Biochemist: An arginine sits in a loop beside the target's helices, with the nanobody gathered around it. What are these two proteins?

The target, an alphaproteobacterial protein of the polyketide cyclase / dehydrase and lipid transport family: MQFSAQEDIEVPIDTVFAMVGDFERFERMALRRGIDVRRISGAAVPQVGTTWETEFKLRGKPRQITVVITECDRPSLMRFQASSKGMNGDTVIEFLALSQRRTRLSIETALGAKTLPARLLLQSLKLGQSRFRRQFQTRLSEFARELEERHLHGT

The starting nanobody: QVQLVESGGGLVQPGGSLRLSCAASGSIDLIITMGWYRQAPGEQRESVASMYLGGFIDYADSVKGRFTISRDNAKNTVALQMNSLKPEDTAVYYCHATKIEDLIIKDYWGQGTQVTVSS

Predicted complex (target, then binder):
């Protein structure tokens, strides 16, 4: 299953890249949502090899996902690979300078299933793909507006 | 944000039948599975029956042929018809849903309803 979304952000590309790369912020958000996340390798700035181990409960059982940055070309690209027992994911984040003050953020994700239960969940998600894509676009737009507000207020 | 409300539990003799019902309300967008789990005292919670968004149904081996999961016309309600009940079916039965919320797959659980099968 593949999906993509994009958003134009009234923020310079170097600043957008830095804000997306503020992984401590994303780690705290994940913890609030019940995802136990731990960065086991990597520096404070985005780089290849940065690795997270995550754990959460799903369908009554603990599940574990490992996430690794596999490409990082500042300021234009980050690529993440996620793997678990039942599923894998590959996410590319691209940044394109539209002007000195405006950036296009593009996200493309591919999901694969390794087990029968995971295939059934993925097949169900594929049937709801239009609703999932709308949810994803909505969250991306909200994120873009937050970045713009943080930029205007110097945060 | 999803509320699941079960009904239909109770006491029944071996060989008897019960019908459990579960209504989902609240933010029900992108629910990808609905079904039933059960937990007996001292045991782990186990899957009993699950219905996927595409209509595929998965039953635990121990209940195949005896239990039937179905969906109400409104698609917000699932039922579990339990026939030929045995003492080993005694447990708290939980309605369960899996939903994509904020791009994260999450579980939602009902409060549970007791099913007791004894002579």

Structural biologist: That is target R59, numbering each chain sequentially rather than by an antibody scheme. Nearby are L58, on a strand, and a helical surface including L120, L121, S124 and F132. All three binder CDRs touch this site. Every structure, gain, loss and tie here is computed, not measured. Each variant is compared with the reference, the best design so far.

Biochemist: Could I105D give the binder a tighter hold?

Structural biologist: No, a far looser one is predicted. Binder I105, in CDR3, rests against target L58, and with aspartate no reliable pose emerges. Burying a charge against leucine is probably costly.

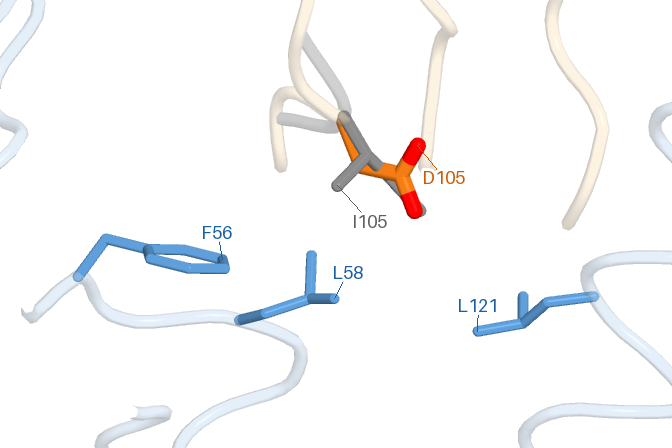
I105D on the earlier pose near target F56, L58 and L121, with the old side chain gray, the new orange and target residues blue. Here and below, any dashes link polar atoms that lie close in one sampled model; a bond that most other predictions lack is treated as absent in the text.

Biochemist: Is binding better after F56G in the binder's CDR2, or not?

Structural biologist: It's predicted to be much worse. The ring covers target L120, and the glycine variant has no dependable placement. Lost packing and a floppier loop could both contribute.

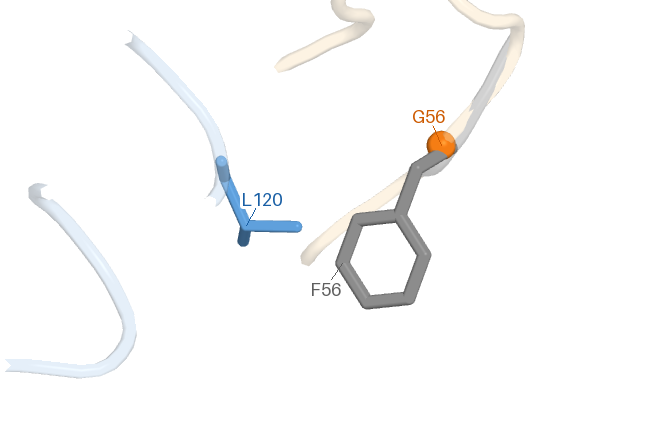
Binder F56G on the earlier pose, beside target L120.

Biochemist: Is S50Q an improvement or a regression?

Structural biologist: Neither; predicted binding is on par. Binder S50, in CDR2, hydrogen-bonds to target R59, while glutamine finds no lasting contact. That bond seems dispensable.

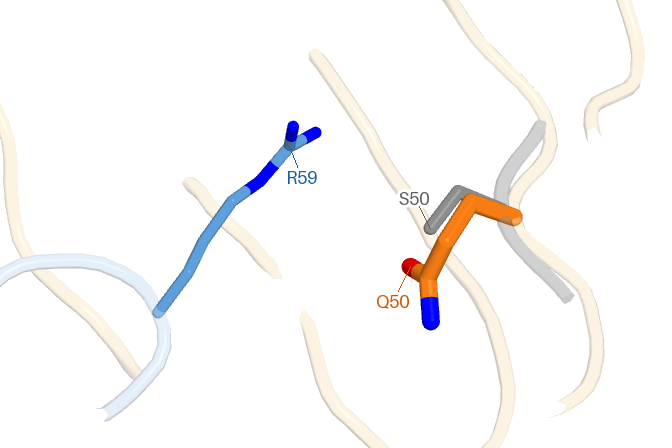
S50Q beside target R59.

Biochemist: If the binder carried I57T, would binding get stronger?

Structural biologist: No, it should stay about the same in the model. Neither residue at this CDR2 position holds onto the target. Binder L53 gains a backbone hydrogen bond to target S124, without evident benefit.

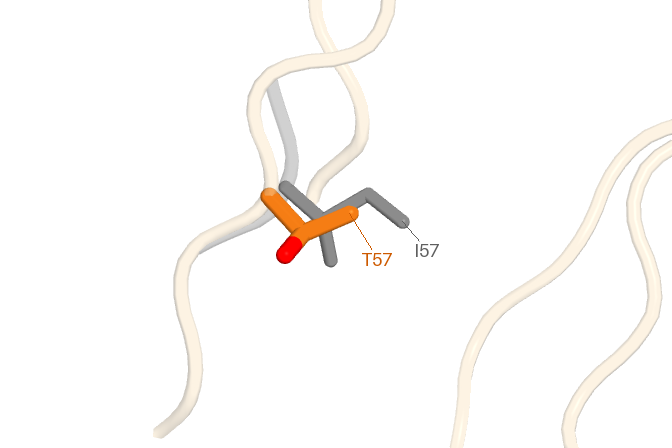
I57T, with no target residue close enough to draw.

Biochemist: Should I expect Y52W with L53S to boost binding?

Structural biologist: No, expect a steep decline. In CDR2, Y52 hydrogen-bonds to target R59 and lies against L120 and L121, while binder L53 meets target S124 and L127. The variant yields no trustworthy pose. Tryptophan may crowd the site and serine sheds nonpolar surface, but their effects can't be separated.

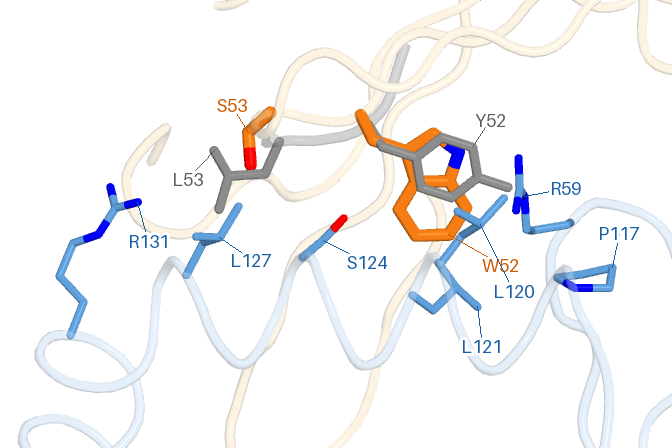
Y52W and L53S on the earlier pose, near target R59, L120, L121, S124 and L127.

Biochemist: Could L53F with T98S tighten the hold?

Structural biologist: No, the modelled hold is looser. Phenylalanine keeps target S124 and L127, and CDR3 position 98 still only grazes target L58 and R59. Binder I100 gains target L125 but loses its backbone bond to Q135, and binder L30 leaves target G128. Either mutation could be responsible.

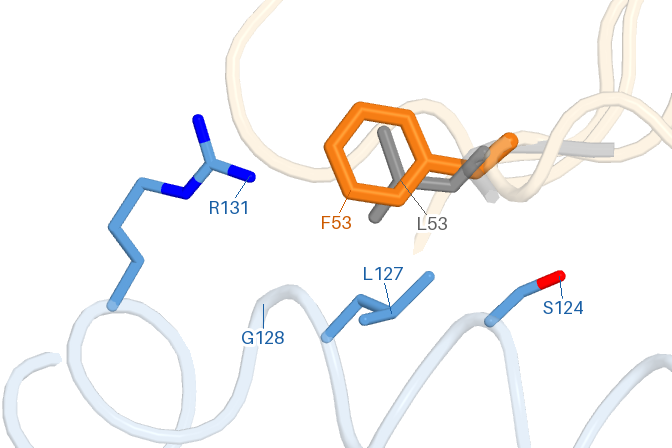
L53F near target S124, L127, G128 and R131.

Biochemist: Is binding better after D107I, or not?

Structural biologist: Far worse, by prediction. Binder D107, in CDR3, touches target L58 and hydrogen-bonds to the R59 backbone. Isoleucine's side chain cannot make that bond, which may be why no convincing pose remains.

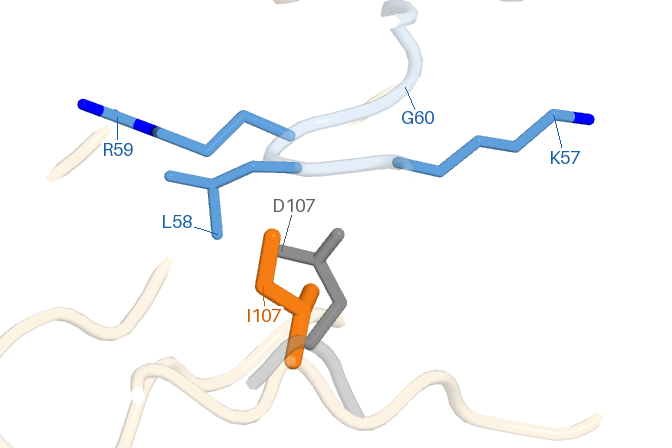
D107I on the earlier pose, beside target K57, L58, R59 and G60.

Biochemist: Is I105L an improvement or a regression?

Structural biologist: Neither, as computed. Leucine meets target L58 just as isoleucine does, and binder I100 picks up target L125. Nonpolar character seems to matter more here than branching.

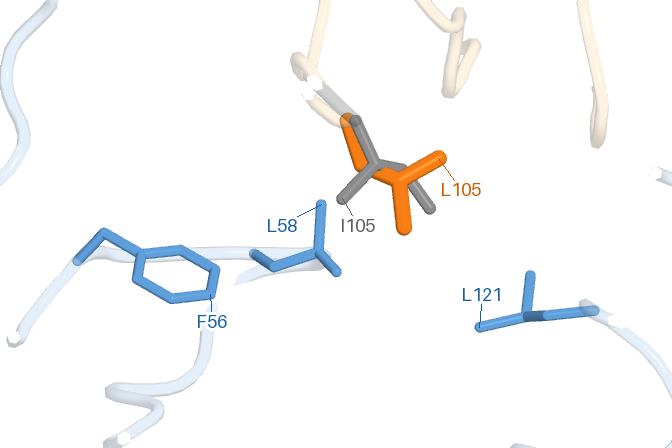
I105L near target F56, L58 and L121.

Biochemist: If the binder carried T98L, would binding strengthen?

Structural biologist: Yes, it's predicted to, and this becomes the reference. Where threonine only brushes target L58 and R59, leucine nestles against both, probably filling a gap; arginine's long stem offers nonpolar surface too. Binder Y52 now also leans on R59, and L53 bonds through its backbone to target S124, though binder S50 loses its bond to R59.

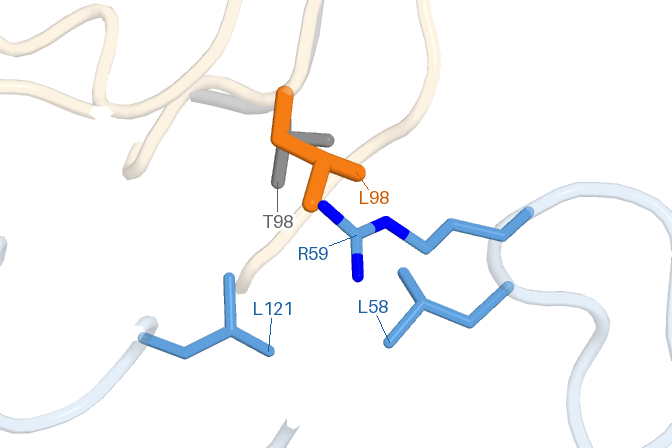
T98L near target L58, R59 and L121.

Biochemist: Should I expect L30E to boost binding?

Structural biologist: No, expect a sharp drop. Binder L30, in CDR1, sits against target G128, R131 and F132. Glutamate makes no stable contact despite the arginine, suggesting this patch wants a nonpolar partner. The pose shifts, and binder I32, L98 and I100 lose target S124, L58 and F132, respectively.

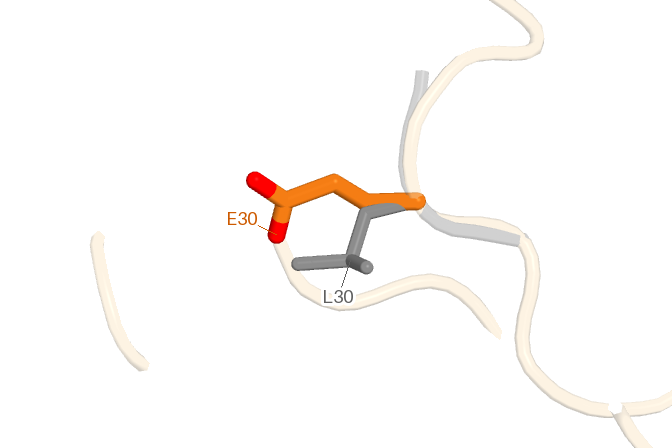
L30E with the old binder laid onto the new pose, and no target residue close enough to draw.

Biochemist: Could T33L give a tighter hold?

Structural biologist: Yes, a tighter one is predicted, so it joins T98L in the reference. Both residues at this CDR1 position hardly reach target R59 and L121. Binder S50 regains its bond to R59 while Y52 stops leaning on it. These contacts don't really explain the gain.

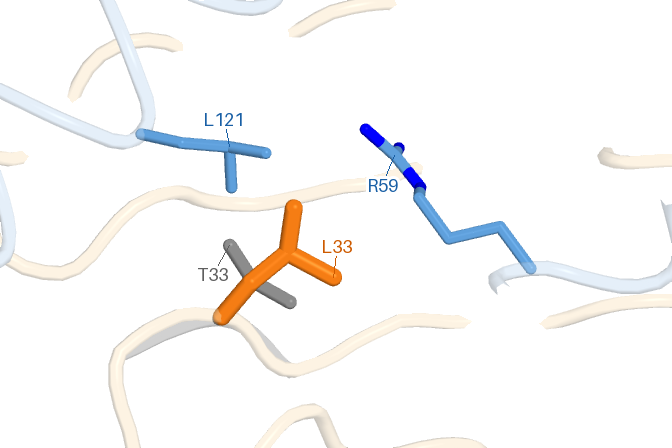
T33L near target R59 and L121.

Biochemist: Is binding better after I32L with I104L, or not?

Structural biologist: Better in the model, and both carry forward. In CDR1, L32 keeps isoleucine's contact with target S124, adding a backbone hydrogen bond to it and packing against L125. CDR3 position 104 still meets target R33 and I35. Binder L98 gains target L121, while I100 loses its backbone bond to target Q135. The visible gains cluster around position 32, but neither mutation is isolated.

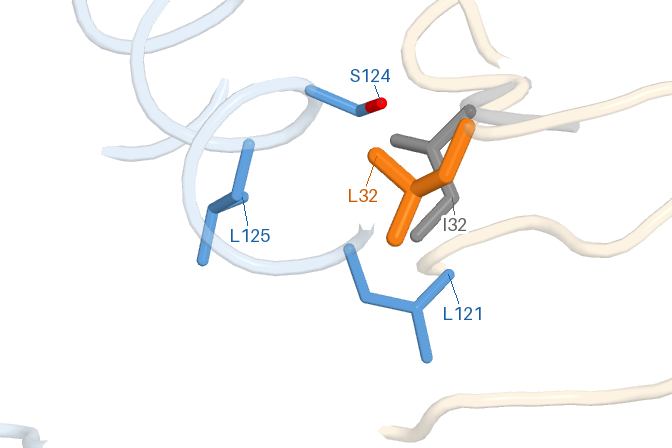
I32L near target L121, S124 and L125.

Biochemist: Is L30F with L104P an improvement or a regression?

Structural biologist: A large predicted regression. F30 retains only target R131, and proline gives up R33 and I35. Binder D102 and L103 lose their backbone bonds to target Q135, and binder L98 loses target L121. Proline may distort CDR3, though both mutations could contribute.

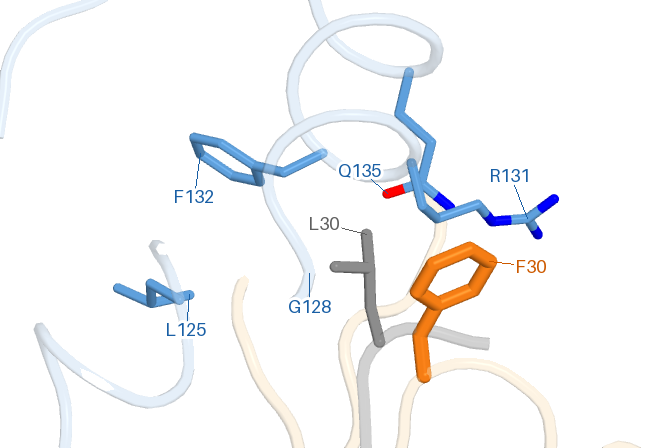
L30F near target L125, G128, R131, F132 and Q135.

Biochemist: If the binder carried L30F alone, would binding strengthen?

Structural biologist: No, it's predicted to weaken, though less severely, suggesting proline adds damage to the pair. The ring keeps leucine's partners and reaches target L125, as does binder I100. Yet backbone bonds from binder L53 to target S124 and binder D102 to target Q135 vanish. Extra bulk may nudge the loops out of place.

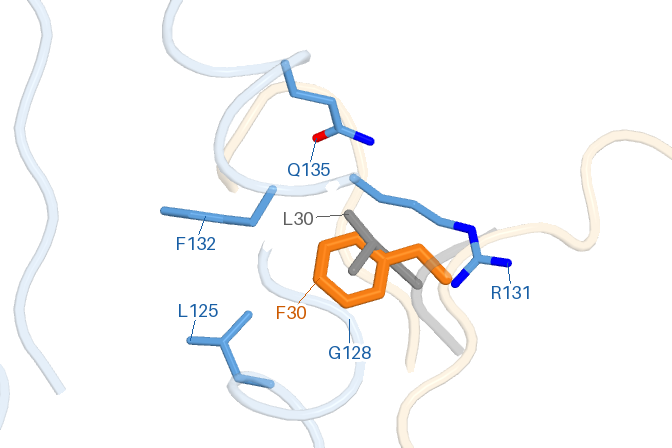
L30F alone, near target L125, G128, R131, F132 and Q135.

Biochemist: Should I expect L32I with L98E to boost binding?

Structural biologist: No, expect a major decline. Binder L32 engages target S124 and L125, and binder L98 touches target L58, R59 and L121; the variant has no credible pose. Earlier designs dock with I32, so I suspect the charge among leucines, though it isn't tested alone.

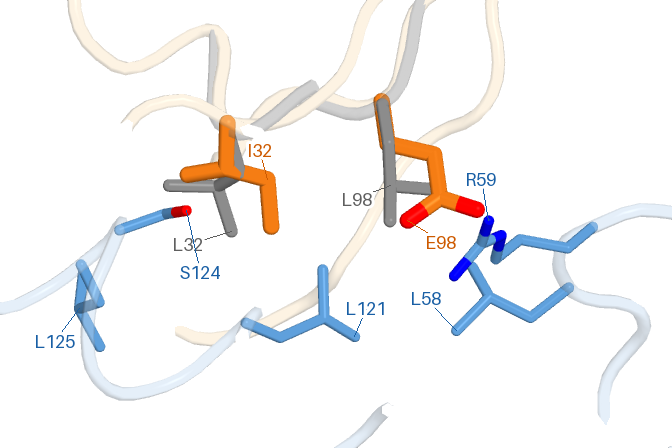
L98E and L32I on the earlier pose, near target L58, R59, L121, S124 and L125.

Biochemist: Could L53V tighten the hold?

Structural biologist: No, the computed hold stays similar. The shorter valine still touches target S124, but loses L127 and the backbone bond to S124. Those two contacts appear expendable.

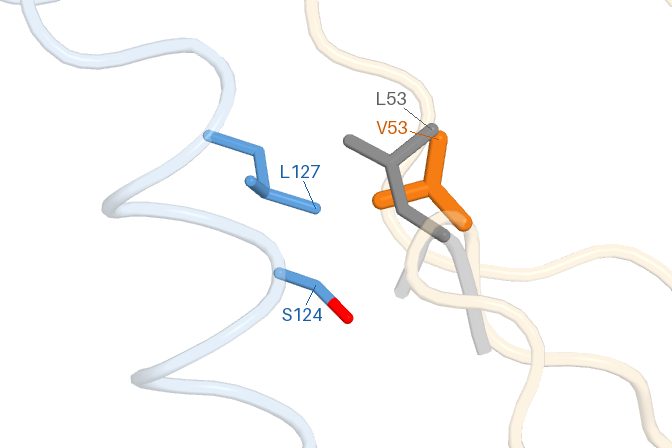
L53V near target S124 and L127.

Biochemist: Is binding better after I105W, or not?

Structural biologist: Not better; predicted binding is about unchanged. Tryptophan trades target L58 for M87 and L121, so one nonpolar contact plausibly substitutes for another.

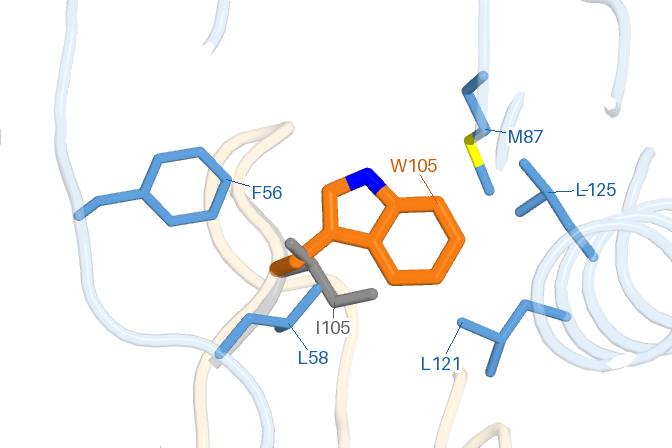
I105W near target F56, L58, M87, L121 and L125.

Biochemist: Which design comes out best overall?

Structural biologist: The one with I32L, T33L, T98L and I104L, predicted to bind far better than the start, with a confidently modelled interface.

Its sequence: QVQLVESGGGLVQPGGSLRLSCAASGSIDLILLMGWYRQAPGEQRESVASMYLGGFIDYADSVKGRFTISRDNAKNTVALQMNSLKPEDTAVYYCHALKIEDLLIKDYWGQGTQVTVSS

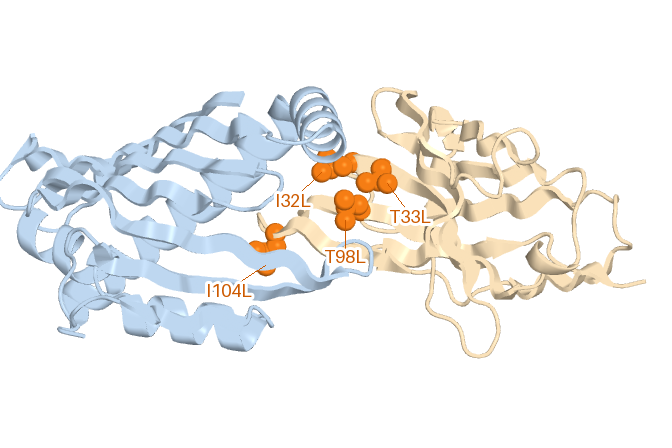
The final complex, target pale blue and binder pale orange, with side chains that differ from the start as orange spheres.

Biochemist: So what does this target want from a binder?

Structural biologist: The predictions favor well-fitted nonpolar side chains, especially leucine: at binder 30 against target G128, R131 and F132, at 98 against target L58, R59 and L121, and at 33 for less obvious reasons. Leucines at 32 and 104 are favored as a pair. Binder F56 should keep covering target L120, and D107 should keep its bond to the R59 backbone. Binder Y52, I100, D102 and L103 also carry contacts, though none is tested alone. Position 105 accepts several nonpolar shapes, while 50, 53 and 57 allow some latitude.

The predictions disfavor acidic residues at 30 and 105, phenylalanine at 30, glycine at 56 and isoleucine at 107. Evidence against glutamate at 98, proline at 104 and Y52W with L53S comes only from paired mutations.